How does a binder grip a surface made largely of small or nonpolar side chains, interspersed with amides and charges? This site on an ArsC family transcriptional regulator from Gammaproteobacteria poses that problem: covering nonpolar atoms is favorable, but polar groups stripped of water need new partners.

The target sequence is: MLTVYGIANCDTIKKTKKWLESNSIDFTFHDYKKLGCDAALAAQFVNQFPPDKLINKRGTTWRKLSEEEQQNLDPKSALALIQRETSIIKRPIIHSGDQWLIGYDEGALARLNNP

The starting design, a 79-residue minibinder, is: SELDKGLTPGERKQRRKRMREYLKKNAKRFIAELQEEIKANKAKLKAGEGKKSFSSYTRWRIKVLIVLAEVPIEQLRKL

Modelled complex:
């Protein structure tokens, strides 16, 4: 089972879904606006991705954080942050079996479908 | 999940109930085991302070392991 995590009204998510659909790949979409990102899911993300890959530091959500929060980011604070502010999570995150991907990459997606 | 494969809705409900009862019965033991893991990893962080052989990546991974143990403790306490 392949799961795509993100926000439905995001161009990269729409692109990911279209690619999977045009290749007849079944998937579940986890919409953060509907389902959030609970502690268990956030822990998996923090385990799989270093903060530079996981957290969007180029957007307004990051810039609104205090200087202390930005400078003292560690696994516990990252876990809390992505649960509280799911918009800061880089999109998409894709999970299939034991494999995790982050970002839109057609080559990587194709390799997941060829297990 | 594979555990639900071939079960009726009622059988799935009963299996989930038995699993929750098992976890609730054993929660104190599981929490204690997880707390010992946290204690050991916190001791590793303390022991590595100031040492050059203790990389920032290693520190990050140990902190992740602590978080990965804290989450199930919170879940078990809600049972």
């Amino acid at each position: 089972m392949l799961t795509v995590y993100g926000i439905a009204n995001c161009d990269t998510i729409k692109k990911t879904k279209k690619w999977l659909e045009s290749n007849s790949i079944d998937f579940t979409f986890h919409d953060y606006k509907k389902l959030g990102c609970d502690a268990a899911l956030a822990a998996q993300f923090v385990n799989q991705f270093p903060p530079d890959k996981l957290i969007n530091k180029r957007g307004t959500t990051w810039r609104k954080l205090s200087e202390e929060e930005q400078q003292n980011l560690d696994p516990k604070s990252a876990l809390a942050l992505i649960q509280r502010e799911t918009s800061i999570i880089k999109r998409p995150i894709i999970h299939s079996g034991d494999q995790w991907l982050i970002g839109y990459d057609e080559g990587a997606l194709a390799r997941l479908n060829n297990p | 999940s594979e555990l639900d494969k071939g079960l009726t809705p009622g059988e799935r409900k009963q299996r989930r109930k038995r699993m929750r009862e098992y976890l609730k019965k054993n929660a104190k033991r599981f929490i204690a085991e997880l707390q010992e893991e946290i204690k050991a990893n916190k001791a590793k962080l303390k022991a590595g302070e100031g040492k050059k052989s203790f990389s920032s990546y290693t520190r990050w991974r140990i902190k992740v392991l602590i978080v990965l143990a804290e989450v199930p403790i919170e879940q078990l306490r809600k049972l």

All structures and outcomes here come from computation, not from experiment. Each mutant is made from the best design so far, called the parent, and compared with it. At the start, the binder meets the target through its second helix.

Where does the K63I/Q75K mutant stand against the parent in predicted binding?

Prediction: Behind it. In the parent, binder K63 rests against target P75, and binder Q75 grazes target A40. The mutant cannot be placed reliably. Branched isoleucine may replace lysine's long, flexible stem poorly, though the new charge at position 75 could also matter.

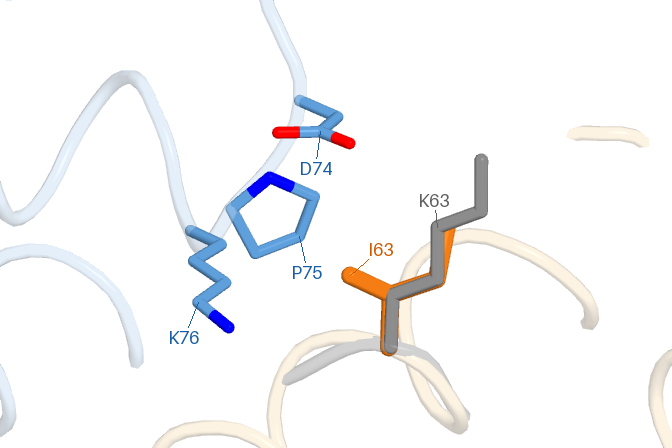
K63I is shown on the parent's pose, with the old side chain gray, the new one orange, and target D74, P75 and K76 blue. These views use one predicted model apiece and draw its polar contacts as dashes; some don't hold up in repeat predictions, and the text doesn't count them.

Does R61S/K63E/E70F weaken the modelled interaction?

Prediction: Yes, it weakens, and the pose becomes uncertain. Binder R61 hydrogen-bonds to target N47, including its backbone, and serine probably cannot reach that far. The other mutations reverse a charge beside target P75 and remove an acid near target K76.

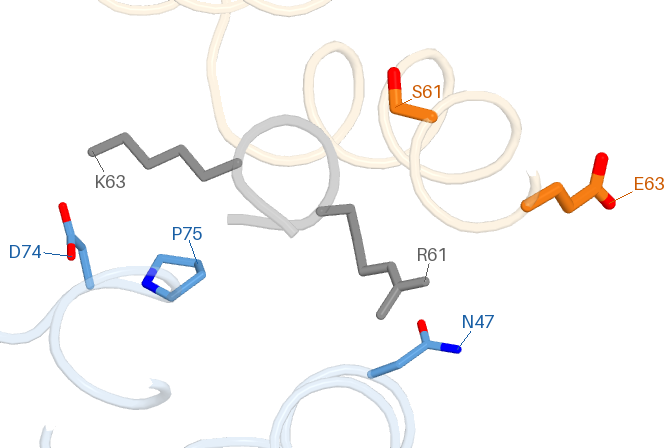
K63E and R61S are overlaid on the parent's pose near target N47, D74 and P75.

Would K63Q/V67L/L68V be expected to bind more weakly than the parent, or more strongly?

Prediction: More weakly, most likely. Binder V67 nestles among target P75, K76 and L79, while binder L68 lies against target A43 and N47. Both positions stay nonpolar, yet no dependable pose emerges. Shape may therefore matter, although K63Q clouds the comparison.

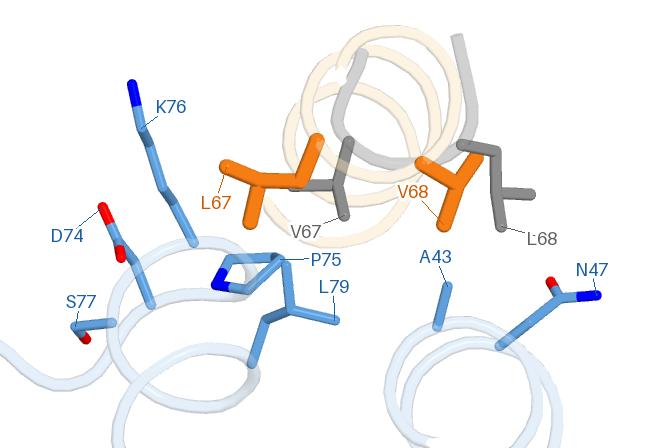
V67L and L68V appear on the parent's pose with target A43, N47, P75, K76 and L79.

Does W60Y/V64N/V71Y leave the target more firmly bound in the model?

Prediction: No, less firmly, with no settled placement. Binder W60 covers target P51, D74 and P75, binder V64 meets target N47 and P75, and binder V71 touches target A39. A smaller ring, an amide in a nonpolar contact and added bulk at 71 are all plausible costs.

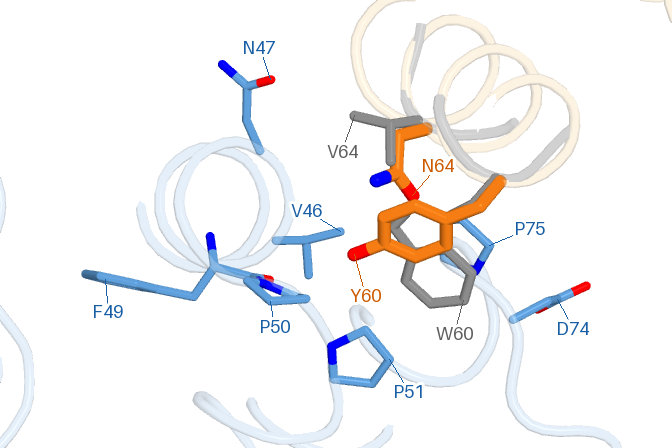
W60Y and V64N are set on the parent's pose beside target N47, P51, D74 and P75.

How does W60G/V71I compare with the parent in predicted binding?

Prediction: It falls behind, and its position is unclear. Glycine removes the ring that covers target P51, D74 and P75, and it tends to loosen helices. That seems more disruptive than isoleucine beside target A39, but neither is tested alone.

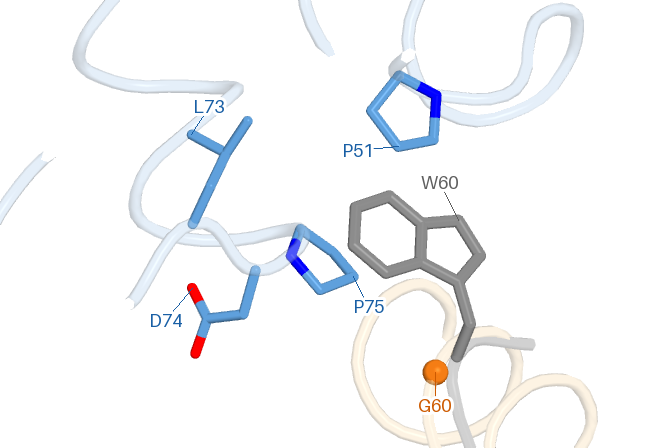
W60G is drawn on the parent's pose with target P51, L73, D74 and P75.

Is K63F/L68Q/E70W expected to weaken the interaction?

Prediction: Yes, and no trustworthy arrangement is found. Glutamine puts a polar group where binder L68 covers target A43 and N47. The large rings at 63 and 70 might also crowd target P75 and K76.

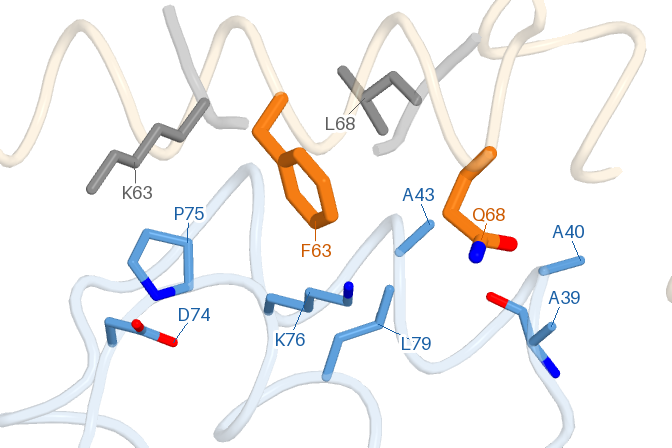
L68Q and K63F are shown with target A39, A40, A43, P75 and K76.

Would R61K/V64I give weaker or stronger modelled binding?

Prediction: Probably weaker. Both mutations are conservative, yet the pose is unresolved. Lysine keeps the charge but lacks arginine's branched array of hydrogen-bond donors for target N47, while isoleucine may overfill the space between target N47 and P75.

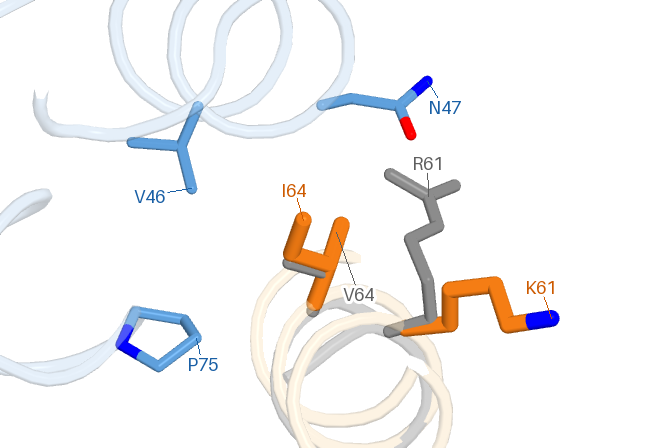
R61K and V64I sit on the parent's pose near target V46, N47 and P75.

Is W60F/K63Y/V67M predicted to hold the target more firmly?

Prediction: No, about as firmly, so the parent stays. The binder adopts a different pose, in which none of the new side chains touches the target consistently. All three predecessors meet target P75, so the tie does not show that these replacements suit the original site.

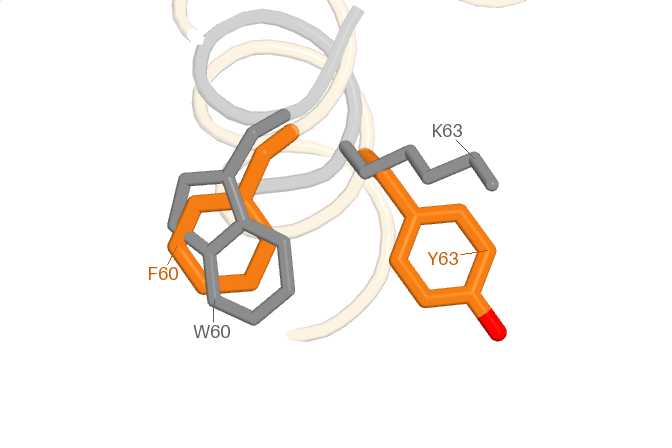
W60F and K63Y are shown with the parent laid onto the mutant's pose and no target residue close enough to draw.

Where does R61V/V67S/E70D stand in computed binding?

Prediction: Behind the parent, without a reliable pose. Valine's side chain cannot hydrogen-bond to target N47, serine offers little nonpolar surface to target P75 and L79, and aspartate has less reach toward target K76. Any of these could contribute.

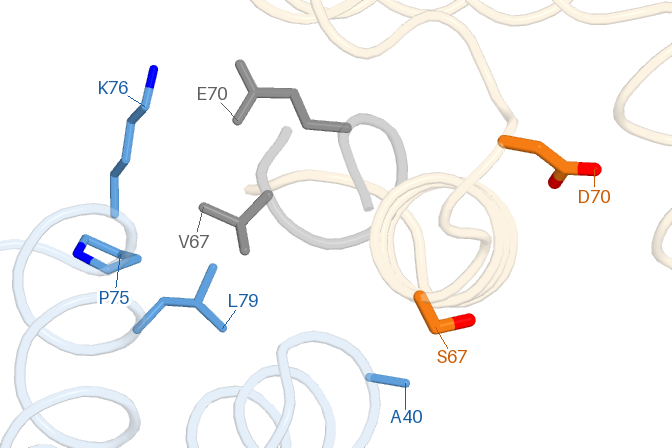
V67S and E70D are placed on the parent's pose with target A40, P75, K76 and L79.

Does R61A/E70K loosen the predicted interaction?

Prediction: Yes, and the placement is again doubtful. Alanine removes the side chain that bonds to target N47, and lysine brings a like charge near target K76. Lost hydrogen bonds and repulsion are both reasonable explanations.

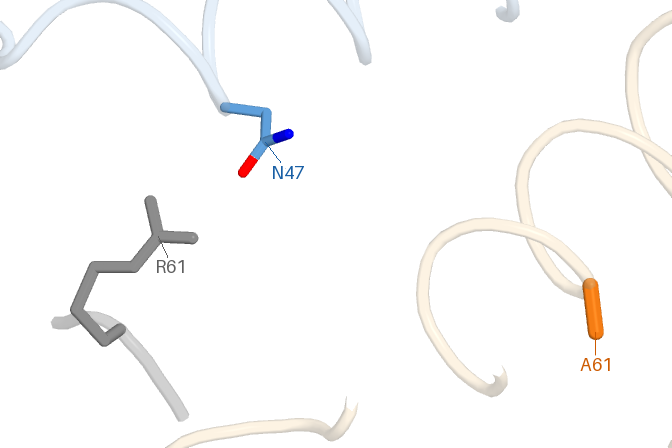
R61A appears on the parent's pose beside target N47.

Would K63E/V64I/E70V bind more weakly or more strongly in the model?

Prediction: More weakly, in all likelihood, with no clear docking arrangement. Glutamate at 63 may be repelled by nearby target D74, isoleucine adds bulk against target N47 and P75, and valine removes the acid near target K76.

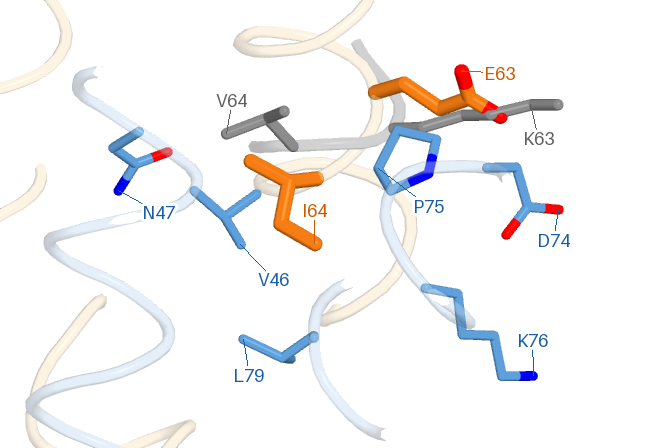
V64I and K63E are shown among target V46, N47, D74, P75 and K76.

Does E11Q/M19E/K28P leave the target more firmly bound in the model?

Prediction: Yes, more firmly, and this mutant becomes the parent. All three positions lie in the binder's first helix and make no lasting contact with the target, before or after. The contacts do not explain the gain; an effect on the binder's own shape is one possibility.

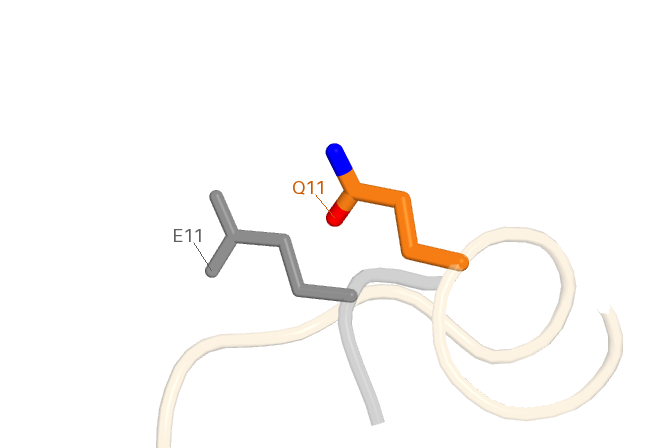
E11Q is shown with no target residue near enough to draw.

How does R12K/A32K/I62T compare with this parent in predicted binding?

Prediction: Far behind, with no dependable pose. Binder R12 and A32 in the first helix and I62 in the second have no regular target partners, so lost contacts offer no explanation. The mutations may instead disturb the binder's fold.

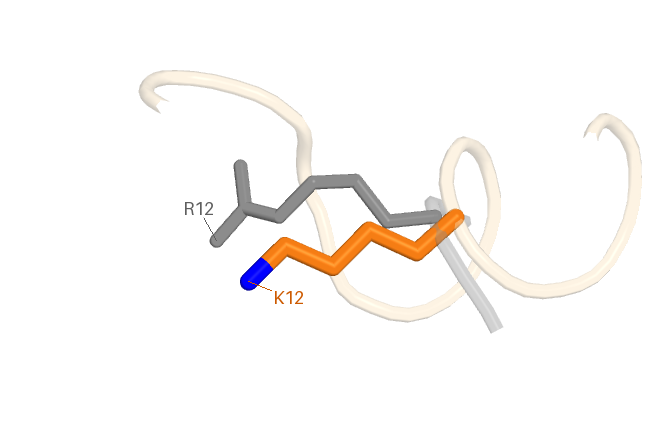
R12K is laid onto the parent's pose, with no target residue in drawing range.

Does I62T/K63Q weaken the computed interaction?

Prediction: Yes, greatly, and the binder cannot be positioned with assurance. Binder K63 leans on target P75, whereas I62 has no consistent target contact. I62T recurs from the previous mutant, hinting that a smaller, polar residue here undermines the binder's structure, but it is never isolated.

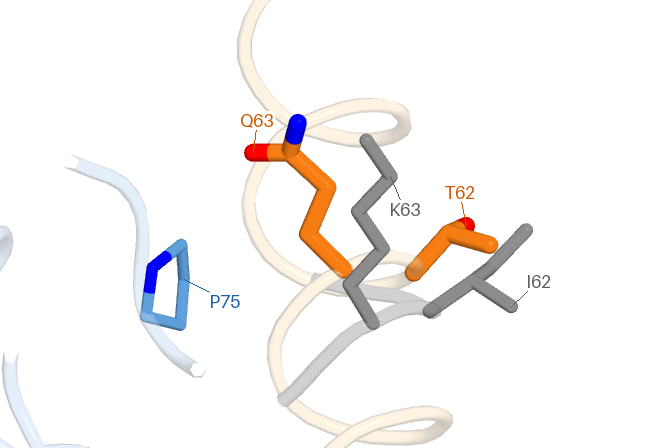
K63Q and I62T are shown with target P75.

Would K63Q/P72R be expected to bind more weakly or more strongly?

Prediction: Much more strongly, and both mutations join the parent. Binder Q63 keeps the contact with target P75, while position 72 has no persistent partner as either proline or arginine. Binder W60 shifts, gaining target Q48 and leaving target P51 and P75. Replacing proline may make the second helix more regular. K63Q also occurs in two losing mutants, which fits a role for P72R without proving it.

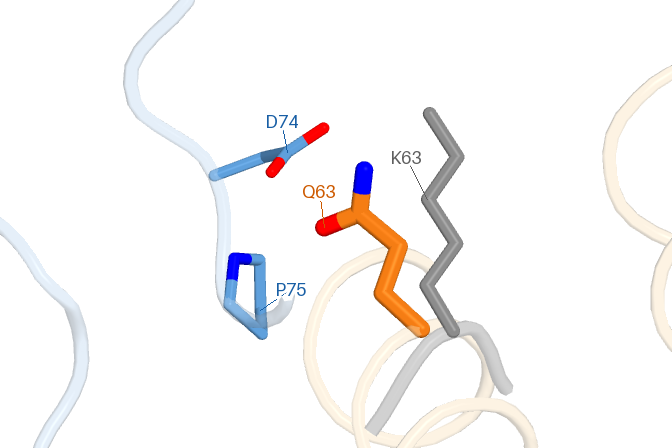
K63Q is shown beside target D74 and P75.

Is W60V/V64Q/V71F predicted to hold the target more firmly?

Prediction: No, far less firmly, and no convincing pose remains. In this parent, binder W60 lies across target Q48, F49 and P50, binder V64 meets target V46, N47 and P75, and binder V71 touches target A43 and L79. Shrinking the first, making the second polar and enlarging the third probably spoils the fit.

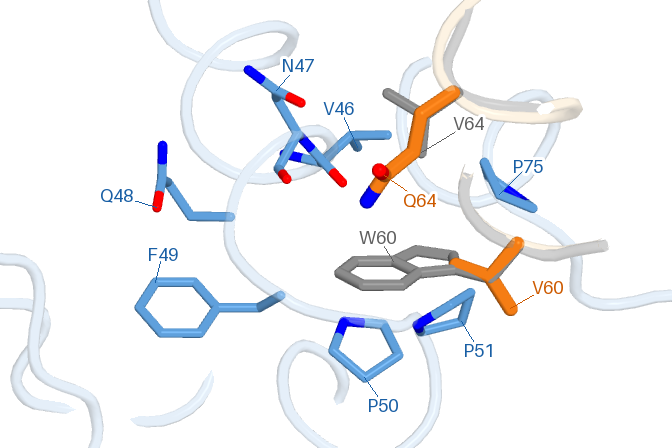
W60V and V64Q are overlaid on the parent's pose near target V46, N47, Q48, F49, P50 and P75.

Where does W60T/V64W stand in modelled binding?

Prediction: Far behind the parent, its placement uncertain. Threonine is probably too small to span target Q48, F49 and P50, and tryptophan may be too large for valine's space among target V46, N47 and P75. A large ring one helical turn along does not appear to substitute.

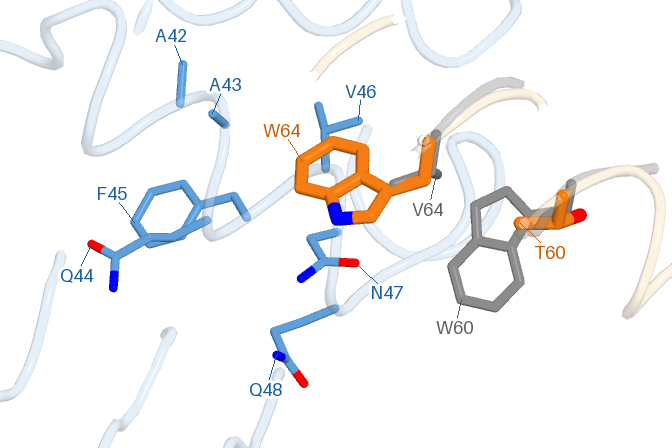
W60T and V64W are set on the parent's pose beside target A42 through Q48.

Is E70K/V71M/Q75F expected to weaken the interaction?

Prediction: Yes, sharply. The parent's E70 forms a salt bridge with target K76, which lysine loses. Binder M71 retains target A43 and L79 and adds A39, while binder F75 gives up glutamine's faint touch on target A40. Binder W60 also moves off target Q48 and F49 onto P51, D74 and P75. The charge reversal is a likely contributor, though its share cannot be separated.

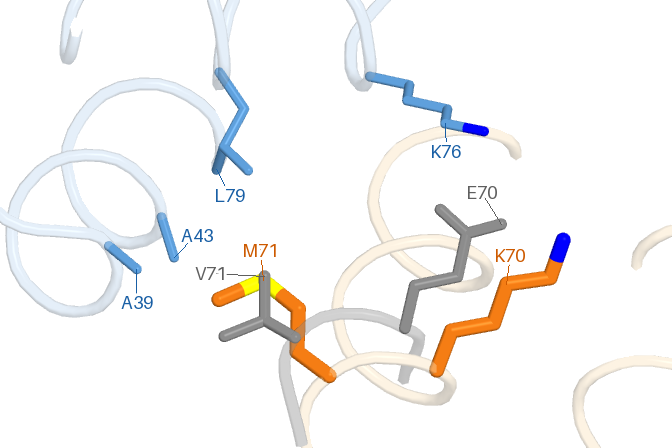
V71M and E70K are shown with target A39, A43, K76 and L79.

Would V67P/L68I/V71T give weaker or stronger predicted binding?

Prediction: Much weaker, with no reliable pose. Proline may bend the helix where binder V67 meets target P75, K76 and L79. Isoleucine changes the shape facing target A43 and N47, and threonine brings a hydroxyl to nonpolar target A43 and L79.

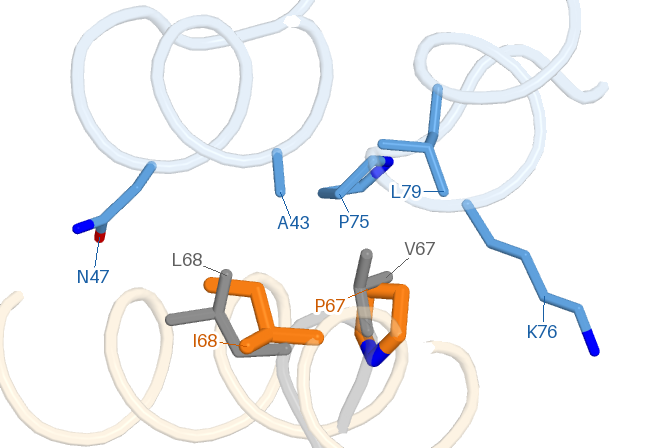
L68I and V67P appear on the parent's pose with target A43, N47, P75, K76 and L79.

The best design overall carries E11Q, M19E, K28P, K63Q and P72R. It is predicted to bind far better than the start, and its interface is modelled with confidence.

Its sequence is: SELDKGLTPGQRKQRRKREREYLKKNAPRFIAELQEEIKANKAKLKAGEGKKSFSSYTRWRIQVLIVLAEVRIEQLRKL

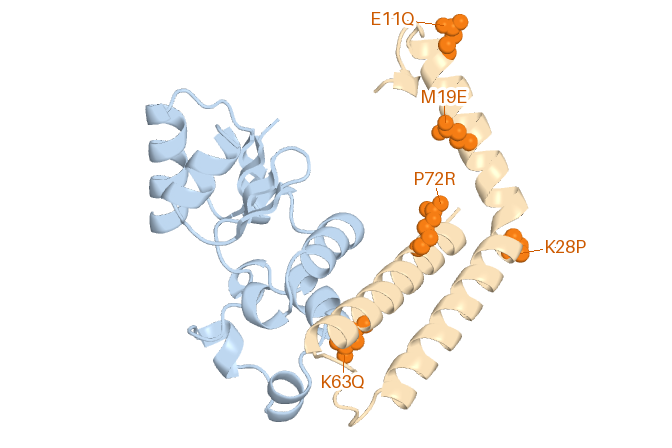
The whole final complex is shown with the target pale blue, the binder pale orange and the side chains that differ from the start as orange spheres.

The predictions favor a helix with a nonpolar face and polar partners along its edges. That face has a broad aromatic ring at binder position 60, over target Q48, F49 and P50. Compact valines at 64 and 67 flank target P75, leucine at 68 covers target A43 and N47, and valine at 71 meets target A43 and L79. Among the polar residues, binder R61 hydrogen-bonds to target N47, binder E70 pairs with target K76, and binder Q63 rests on target P75.

Because the mutations come in groups, preferences at single positions remain inferences. With that caution, the predictions favor keeping the large ring at 60, the arginine at 61 and the glutamate at 70. They argue against polar or bulkier replacements in the aliphatic contacts, threonine at 62, and proline within the binding helix. Positions away from the interface also deserve attention, since changes there can improve predicted binding without any direct contact.